# Design review: a nanobody against an archaeal aspartic protease

The starting design is a 119-residue nanobody that sets all three CDR loops against a clan AA aspartic protease from a Candidatus Bathyarchaeota archaeon. All structures and changes in binding described here are computed, not measured.

Target sequence: MAVRVKLRILVKDLEKLCETVALVNSGFETTTPQLLIPRRLAEELAIWPGMLPEAKIVAYGTAGGVVKNYLIPNIVEVSIVEEDVQSKCIADLVISEIEEEVLISDKLTGKLGIVLEDVGEGLYSLKMIQTERLEAPIHHNTGKINTIKVRTKQVMNVLCPRLR

Starting nanobody: QVQLVESGGGLVQAGGTLKLSCAASGSISIFNQLAWYRQAPGKQRELVASITALGRTDYADSVKGRFTISKDNAENTLYLRMNSLKPEDTAVYYCKAVQLENLKFRKYWGQGTQVTVSS

This is the structural model for those sequences.
């Protein structure tokens, strides 16, 4: 079991919003808050492929070796989907052509106020909670949280009044 | 700098069909997103439909199934085909393009074209 959190990803200028489950990836060490997404999610957010002239190619170390990803600084707003929490952060977007999950860097984890309580049990808490309770993880009975759905229709309806 | 010019608006009876065009002064293949917005009198401007560079489309619930967004990269033109028009579709329709440039999204708007649907 690993720590997973439900995130809201917003690209303000494109009025694209998706909600997805992200892995709090301990050891995803970066100098800035970074959100790594699969290429297919970048396509749904209207970032891919138009970002290619602006993106930097950056090498990342993984357990399987060095992987090169596309980096676009400060292009997304990330927040935790939780009733009593208003935790959000502007983050760099990292696009992977091989990763199938959404991953949160250590810096982004900290900026969102996520505290890892028991990684083996998937337990975490949010240090900006107005009530002092531990947030239960999204349980992952089969390890099959690999499909990411972008709710663009819902985003268009939800974001248009707020972004106007 | 890219300029966008809408055309194809006009007066149409309820149940009718209209096709809007948005001609760009440059290549539209560079845009992250192209979209149609509309603004009815006394209301806020609202998103009607959008299309990504890869051709993925999205629609407001109020127009889904009736309107179709499309683009022609060779002609540098964005389209909105509107079927089964209703009086509540009466609005000024605007074309929008968004491009990531210098790590910021640049937004381009047309001047709008009036669509009036009579009963």
């Amino acid at each position: 079991m690993a720590v997973r959190v439900k995130l809201r990803i917003l690209v303000k200028d494109l009025e694209k919003l998706c909600e997805t489950v992200a892995l709090v990836n301990s050891g995803f060490e970066t100098t800035t808050p970074q959100l790594l997404i699969p290429r297919r999610l970048a396509e749904e957010l209207a970032i891919w492929p138009g970002m290619l002239p602006e993106a930097k190619i950056v090498a990342y170390g993984t357990a399987g070796g060095v992987v090169k990803n596309y980096l676009i600084p400060n292009i997304v707003e990330v927040s935790i989907v939780e009733e009593d929490v208003q935790s959000k952060c502007i983050a760099d977007l990292v696009i992977s052509e091989i990763e199938e999950e959404v991953l949160i860097s250590d810096k982004l984890t900290g900026k969102l106020g996520i505290v890892l309580e028991d990684v083996g049990e998937g337990l975490y808490s949010l240090k900006m909670i107005q009530t002092e309770r531990l947030e239960a993880p999204i349980h992952h009975n089969t390890g099959k949280i690999n499909t990411i759905k972008v709710r663009t229709k819902q985003v268009m309806n939800v974001l248009c009044p707020r972004l106007r | 700098q890219v300029q966008l010019v809408e055309s194809g608006g006009g007066l149409v009876q309820a149940g009718g069909t209209l096709k809007l065009s948005c001609a760009a002064s440059g290549s539209i293949s560079i845009f992250n997103q192209l979209a149609w917005y509309r603004q009815a009198p006394g209301k806020q401007r609202e998103l009607v439909a959008s299309i990504t560079a890869l051709g993925r489309t999205d629609y407001a619930d109020s127009v889904k199934g009736r309107f179709t967004i499309s683009k022609d990269n060779a002609e540098n033109t964005l389209y909105l085909r509107m079927n089964s028009l209703k009086p509540e579709d009466t609005a000024v329709y605007y074309c929008k393009a968004v491009q990531l440039e210098n790590l910021k999204f640049r937004k381009y708007w047309g001047q709008g074209t009036q669509v009036t649907v009579s009963s």

Numbering is sequential along each chain and follows no antibody scheme. CDR1 hydrogen-bonds to the target's backbone at Leu14, Ala46 and Ile47, while CDR2 forms salt bridges with its Lys16, Glu43 and Glu44. CDR3 covers a largely hydrophobic patch and reaches the target's Asp13 and Glu54. Each step edits the parent, the best design so far.

## 1. R56I

The binder's Arg56, in CDR2, lies against the target's helical Glu43 and Glu44 and forms salt bridges with both. With R56I in place, the binder is predicted to outbind the parent, and the edit is carried forward. Ile56 rests on Glu43 without any charge pairing. Exposed salt bridges may barely repay the cost of desolvating and ordering an arginine, so a compact side chain could serve better.

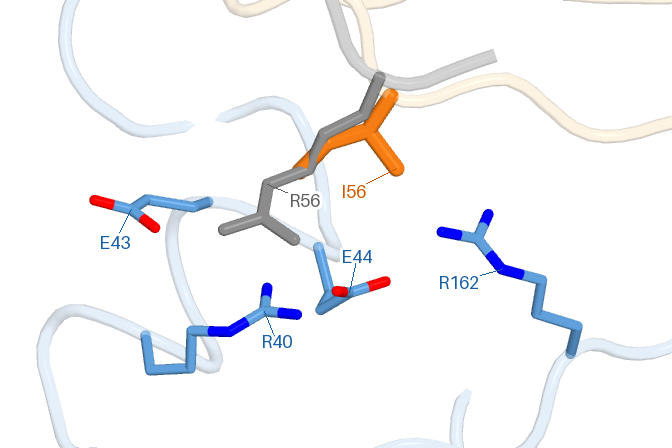
R56I, with the old side chain in gray, the new one in orange, and target residues Arg40, Glu43, Glu44 and Arg162 in blue. Dashes in these pictures mark polar contacts in a single prediction; only those that persist from model to model count as bonds in the text.

## 2. E101V

The binder's Glu101, in CDR3, only grazes the target's Glu54. The predicted grip of the E101V variant loosens, so the parent stays. Val101 is just as peripheral, and the contacts do not explain the loss.

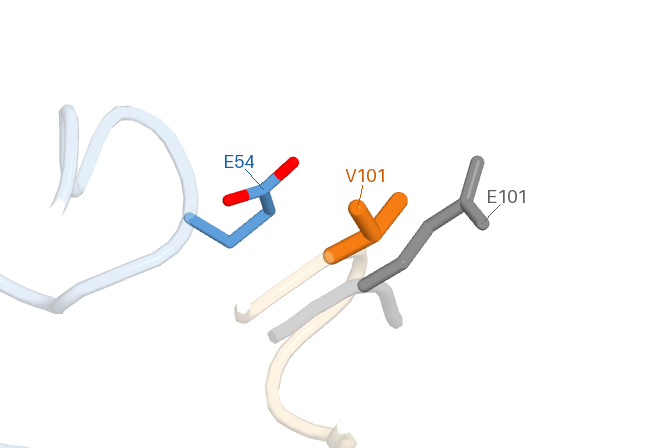
E101V beside the target's Glu54.

## 3. V98A

The binder's Val98, in CDR3, sits against the target's Leu14. V98A is predicted to make a better binder and joins R56I in the parent. Ala98 hardly reaches Leu14. Elsewhere, the binder's Asp58 gains a hydrogen bond to the backbone of target Leu163, while its Tyr37 loses one to target Glu15. Less bulk may let the nanobody settle more comfortably as a whole.

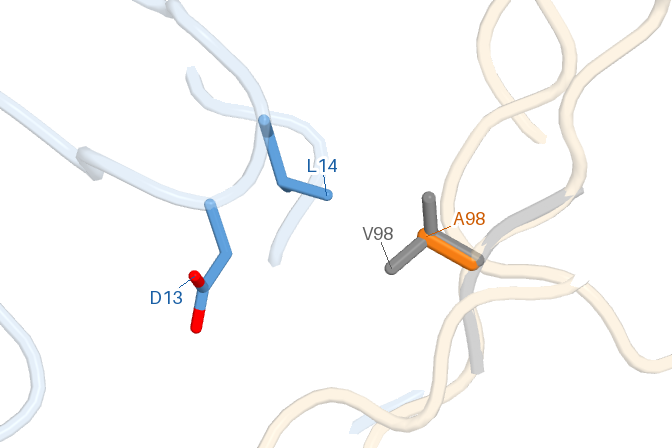
V98A with the target's Asp13 and Leu14.

## 4. D58E

The binder's Asp58, in CDR2, forms a salt bridge with the target's Lys16, touches its Arg162 and Leu163, and hydrogen-bonds to the Leu163 backbone. Computed binding by the D58E variant resembles that of the parent, which is retained. Of those contacts, Glu58 keeps only the salt bridge, and the binder's Asn32 also leaves target Gly50. The charge pair is probably what matters most here.

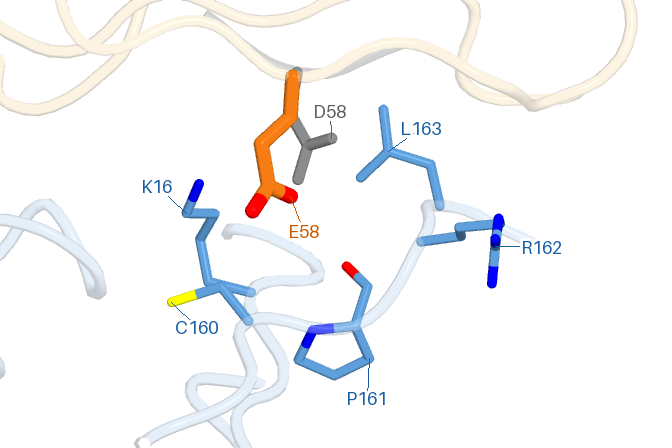
D58E with the target's Lys16 and Cys160 through Leu163.

## 5. L100F

The binder's Leu100, in CDR3, leans on the target's Met51 and Glu54. With L100F in place, the binder is expected to match the parent, and leucine stays. Phe100 keeps these contacts and extends to the target's Ile72 and Ile75. The cost of fitting the ring may offset the added hydrophobic contact.

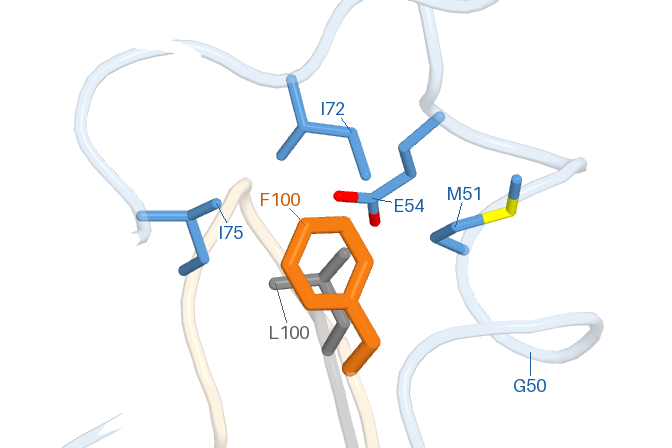
L100F among the target's Met51, Glu54, Ile72 and Ile75.

## 6. A98M

The binder's Ala98 makes only glancing contact with the target's Leu14. The modelled grip of the A98M variant loosens sharply, and the edit is dropped. Met98 presses on the target's Asp13 and Leu14, and the binder's Tyr37 regains its hydrogen bond to target Glu15. However, binder Lys107 loses its salt bridge to Asp13, and binder Asp58 parts from target Leu163. Alanine beats both valine and methionine, which suggests that bulk here disturbs how the surfaces meet.

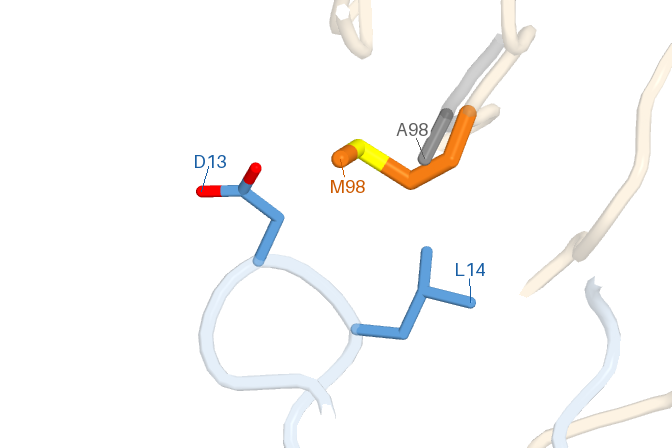
A98M with the target's Asp13 and Leu14.

## 7. F105V

The binder's Phe105, in CDR3, nestles among the target's Val11, Asp13, Leu14, Ile47 and Ile75. F105V is predicted to make a far worse binder and is not kept. The variant cannot be placed reliably on the target, so its contacts are unknown. Valine is probably too short to fill this mostly hydrophobic site.

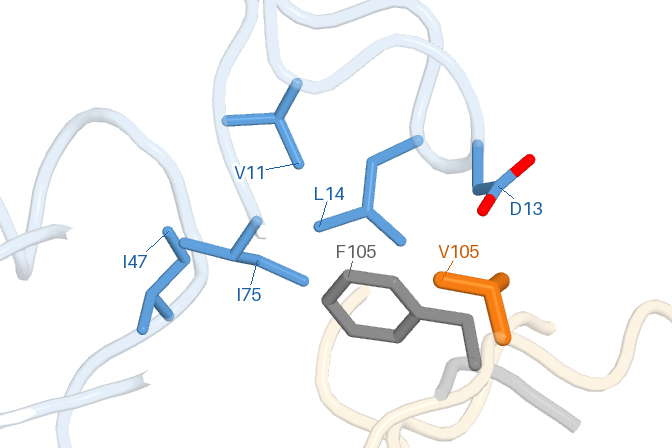
F105V with the target's Val11, Asp13, Leu14, Ile47 and Ile75.

## 8. Y59M

The binder's Tyr59, in CDR2, just brushes the target's Leu163. Predicted binding by the Y59M variant is comparable to the parent's, so tyrosine remains. Met59 skims the target's Arg162 and Leu163. The binder's Asp61 gains a backbone-to-backbone hydrogen bond with Leu163, while its Lys64 comes near the similarly charged Arg162. These effects may cancel, or both may be minor.

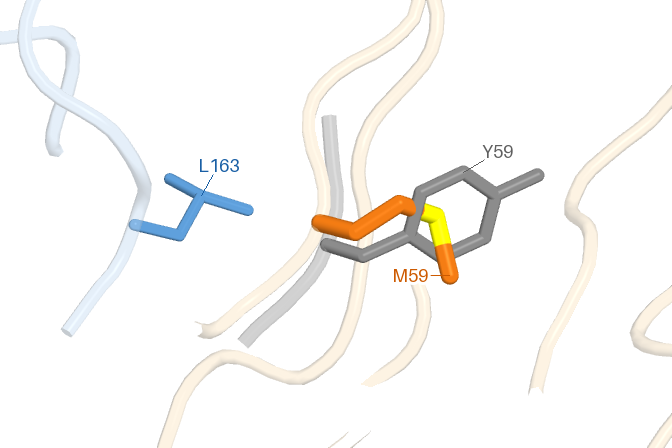
Y59M beside the target's Leu163.

## 9. T52S

The binder's Thr52, in CDR2, rests on Ala46 in a target loop. With T52S in place, the modelled binder appears level with the parent, and the edit is set aside. Ser52 still meets Ala46, so threonine's methyl group seems to contribute little.

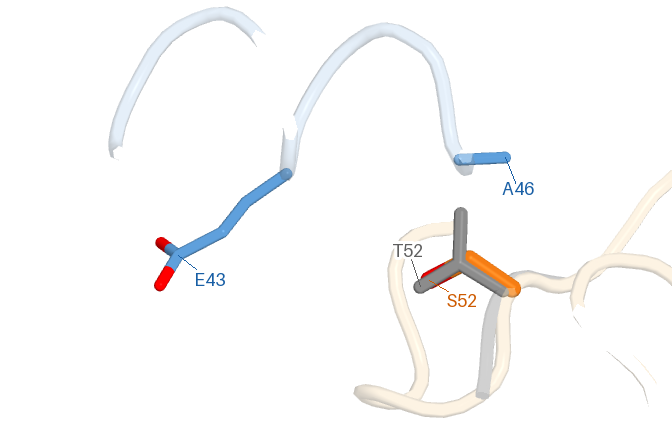
T52S with the target's Glu43 and Ala46.

## 10. D58I

This edit replaces the binder's Asp58, which pairs with the target's Lys16 and contacts its Arg162 and Leu163. The computed grip of the D58I variant weakens greatly, and the parent stands. Ile58 finds no lasting contact, the nanobody shifts on the target, and its Asn32 loses touch with target Gly50. Since glutamate is tolerated, the missing negative charge is the likely cause.

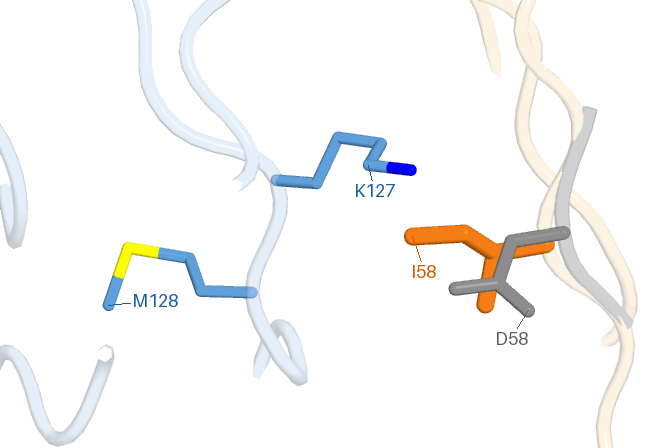
D58I, with the old binder laid onto the new pose and the target's Lys127 and Met128 drawn.

## 11. F105W

The ring of the binder's Phe105 contacts the target's Val11, Asp13, Leu14, Ile47 and Ile75. F105W makes for an essentially unchanged binder in the prediction, and phenylalanine stays. Trp105 meets the same residues. The binder's Leu100 now reaches Ile75, while its Asp58 lets go of target Leu163. The site seems to accept a larger aromatic ring without rewarding it.

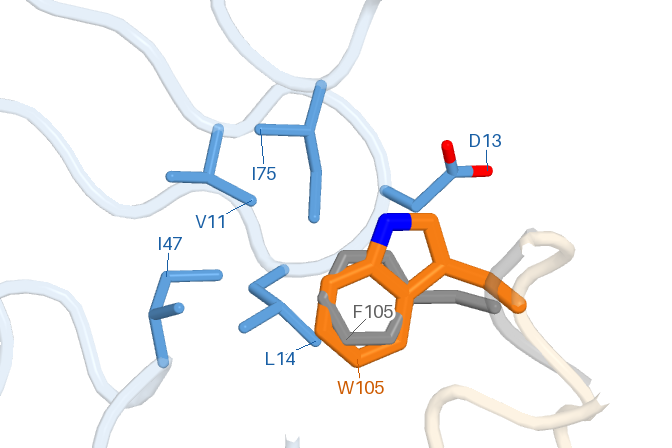
F105W among the target's Val11, Asp13, Leu14, Ile47 and Ile75.

## 12. Y59I

The binder's Tyr59 lies at the fringe of the target's Leu163. Binding by the Y59I variant is predicted to resemble that of the parent, which carries on unchanged. Ile59 has no consistent target contact, and the binder's Asp58 loses its hydrogen bond to the Leu163 backbone. Neither that bond nor the tyrosine ring appears essential.

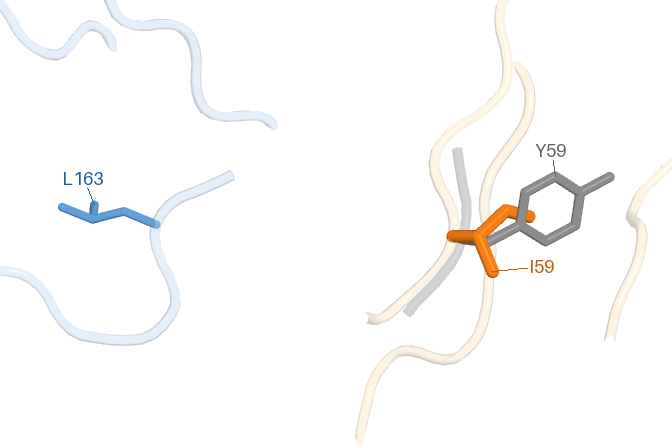
Y59I with the target's Leu163.

## 13. N32Y

The binder's Asn32, in CDR1, hydrogen-bonds to the target's backbone at Ala46 and Ile47 and lies against its Gly50. With N32Y in place, the binder is predicted to fall far short of the parent, so asparagine stays. No dependable bound arrangement emerges. A small amide suits exposed loop backbone, whereas tyrosine probably cannot fit there or make the same bonds.

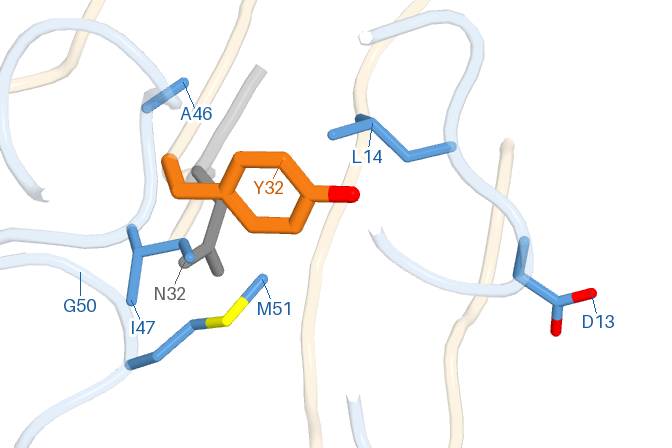
N32Y with target residues including Ala46, Ile47 and Gly50.

## 14. Q33V

The binder's Gln33, in CDR1, touches the target's Leu14 and hydrogen-bonds to its backbone. The grip of the Q33V variant is expected to loosen, and the edit is dropped. Val33 still touches Leu14 but cannot form the bond, and binder Asn32 loses its bond to target Ile47 and its contact with Gly50. New hydrogen bonds from the binder's Tyr37 and Ser50 to the target's Glu15 and Lys16, respectively, apparently do not compensate.

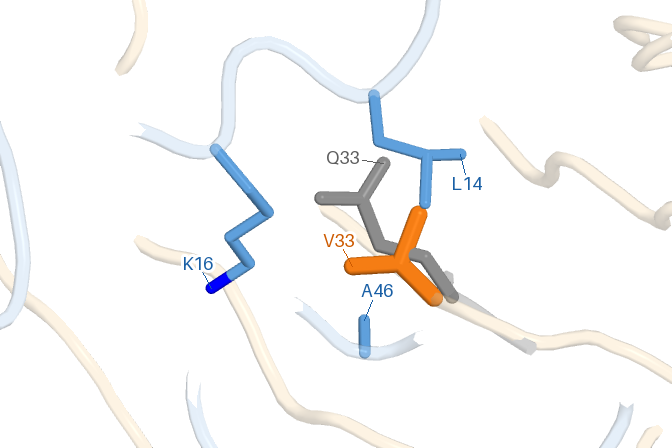
Q33V with the target's Leu14, Lys16 and Ala46.

## 15. K107D

The binder's Lys107, in CDR3, lies along the target's Asp13 and forms a salt bridge with it. K107D is computed to make a much worse binder, and lysine is retained. Where the variant would sit is uncertain. Reversing the charge likely turns attraction to Asp13 into repulsion.

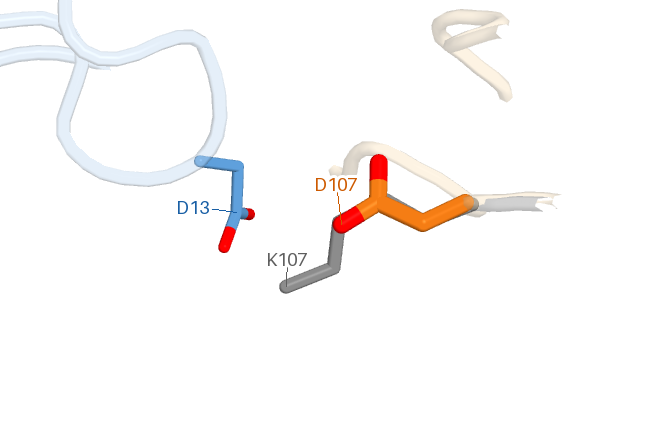
K107D, with the variant laid onto the parent's pose and the target's Asp13 drawn.

## 16. F105H

The binder's Phe105 occupies the patch formed by the target's Val11, Asp13, Leu14, Ile47 and Ile75. Predicted binding by the F105H variant trails far behind the parent's, and the edit is not kept. There is no trustworthy placement from which to read contacts. Histidine is smaller and more polar than phenylalanine or tryptophan, so an aromatic ring alone seems insufficient.

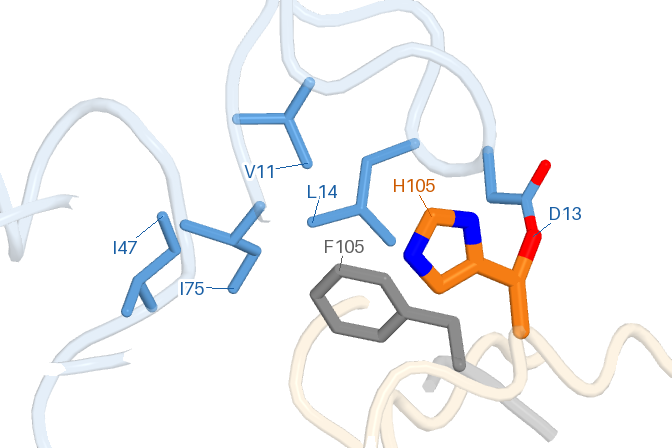
F105H with the target's Val11, Asp13, Leu14, Ile47 and Ile75.

## The best design and what the target wants

The best design is R56I+V98A. It is predicted to bind far better than the starting nanobody, and its interface is modelled with confidence.

Final nanobody: QVQLVESGGGLVQAGGTLKLSCAASGSISIFNQLAWYRQAPGKQRELVASITALGITDYADSVKGRFTISKDNAENTLYLRMNSLKPEDTAVYYCKAAQLENLKFRKYWGQGTQVTVSS

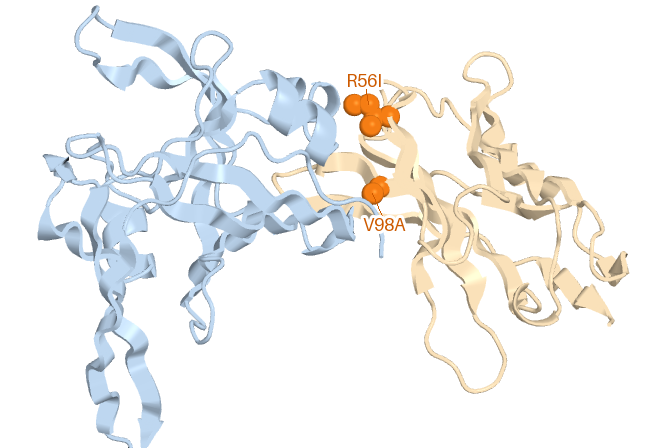
The final complex, with the target in pale blue, the binder in pale orange, and the side chains changed by R56I+V98A as orange spheres.

The predictions favor a large hydrophobic aromatic, phenylalanine or tryptophan, at binder position 105, facing the target's Val11, Leu14, Ile47 and Ile75. They also favor complementary charges: an acid at binder position 58 for target Lys16, and lysine at 107 for target Asp13. The amides of the binder's Asn32 and Gln33 appear to anchor CDR1 to the target's backbone.

The predicted gains come from smaller binder side chains, with isoleucine replacing arginine at 56 and alanine replacing valine at 98. Binder positions 52, 59 and 100 tolerate the edits tried without benefit, so added contact alone is a poor guide. The predictions argue against bulk at 32 or 98, a small or polar residue at 105, loss of the acid at 58, charge reversal at 107, and valine at 33 or 101.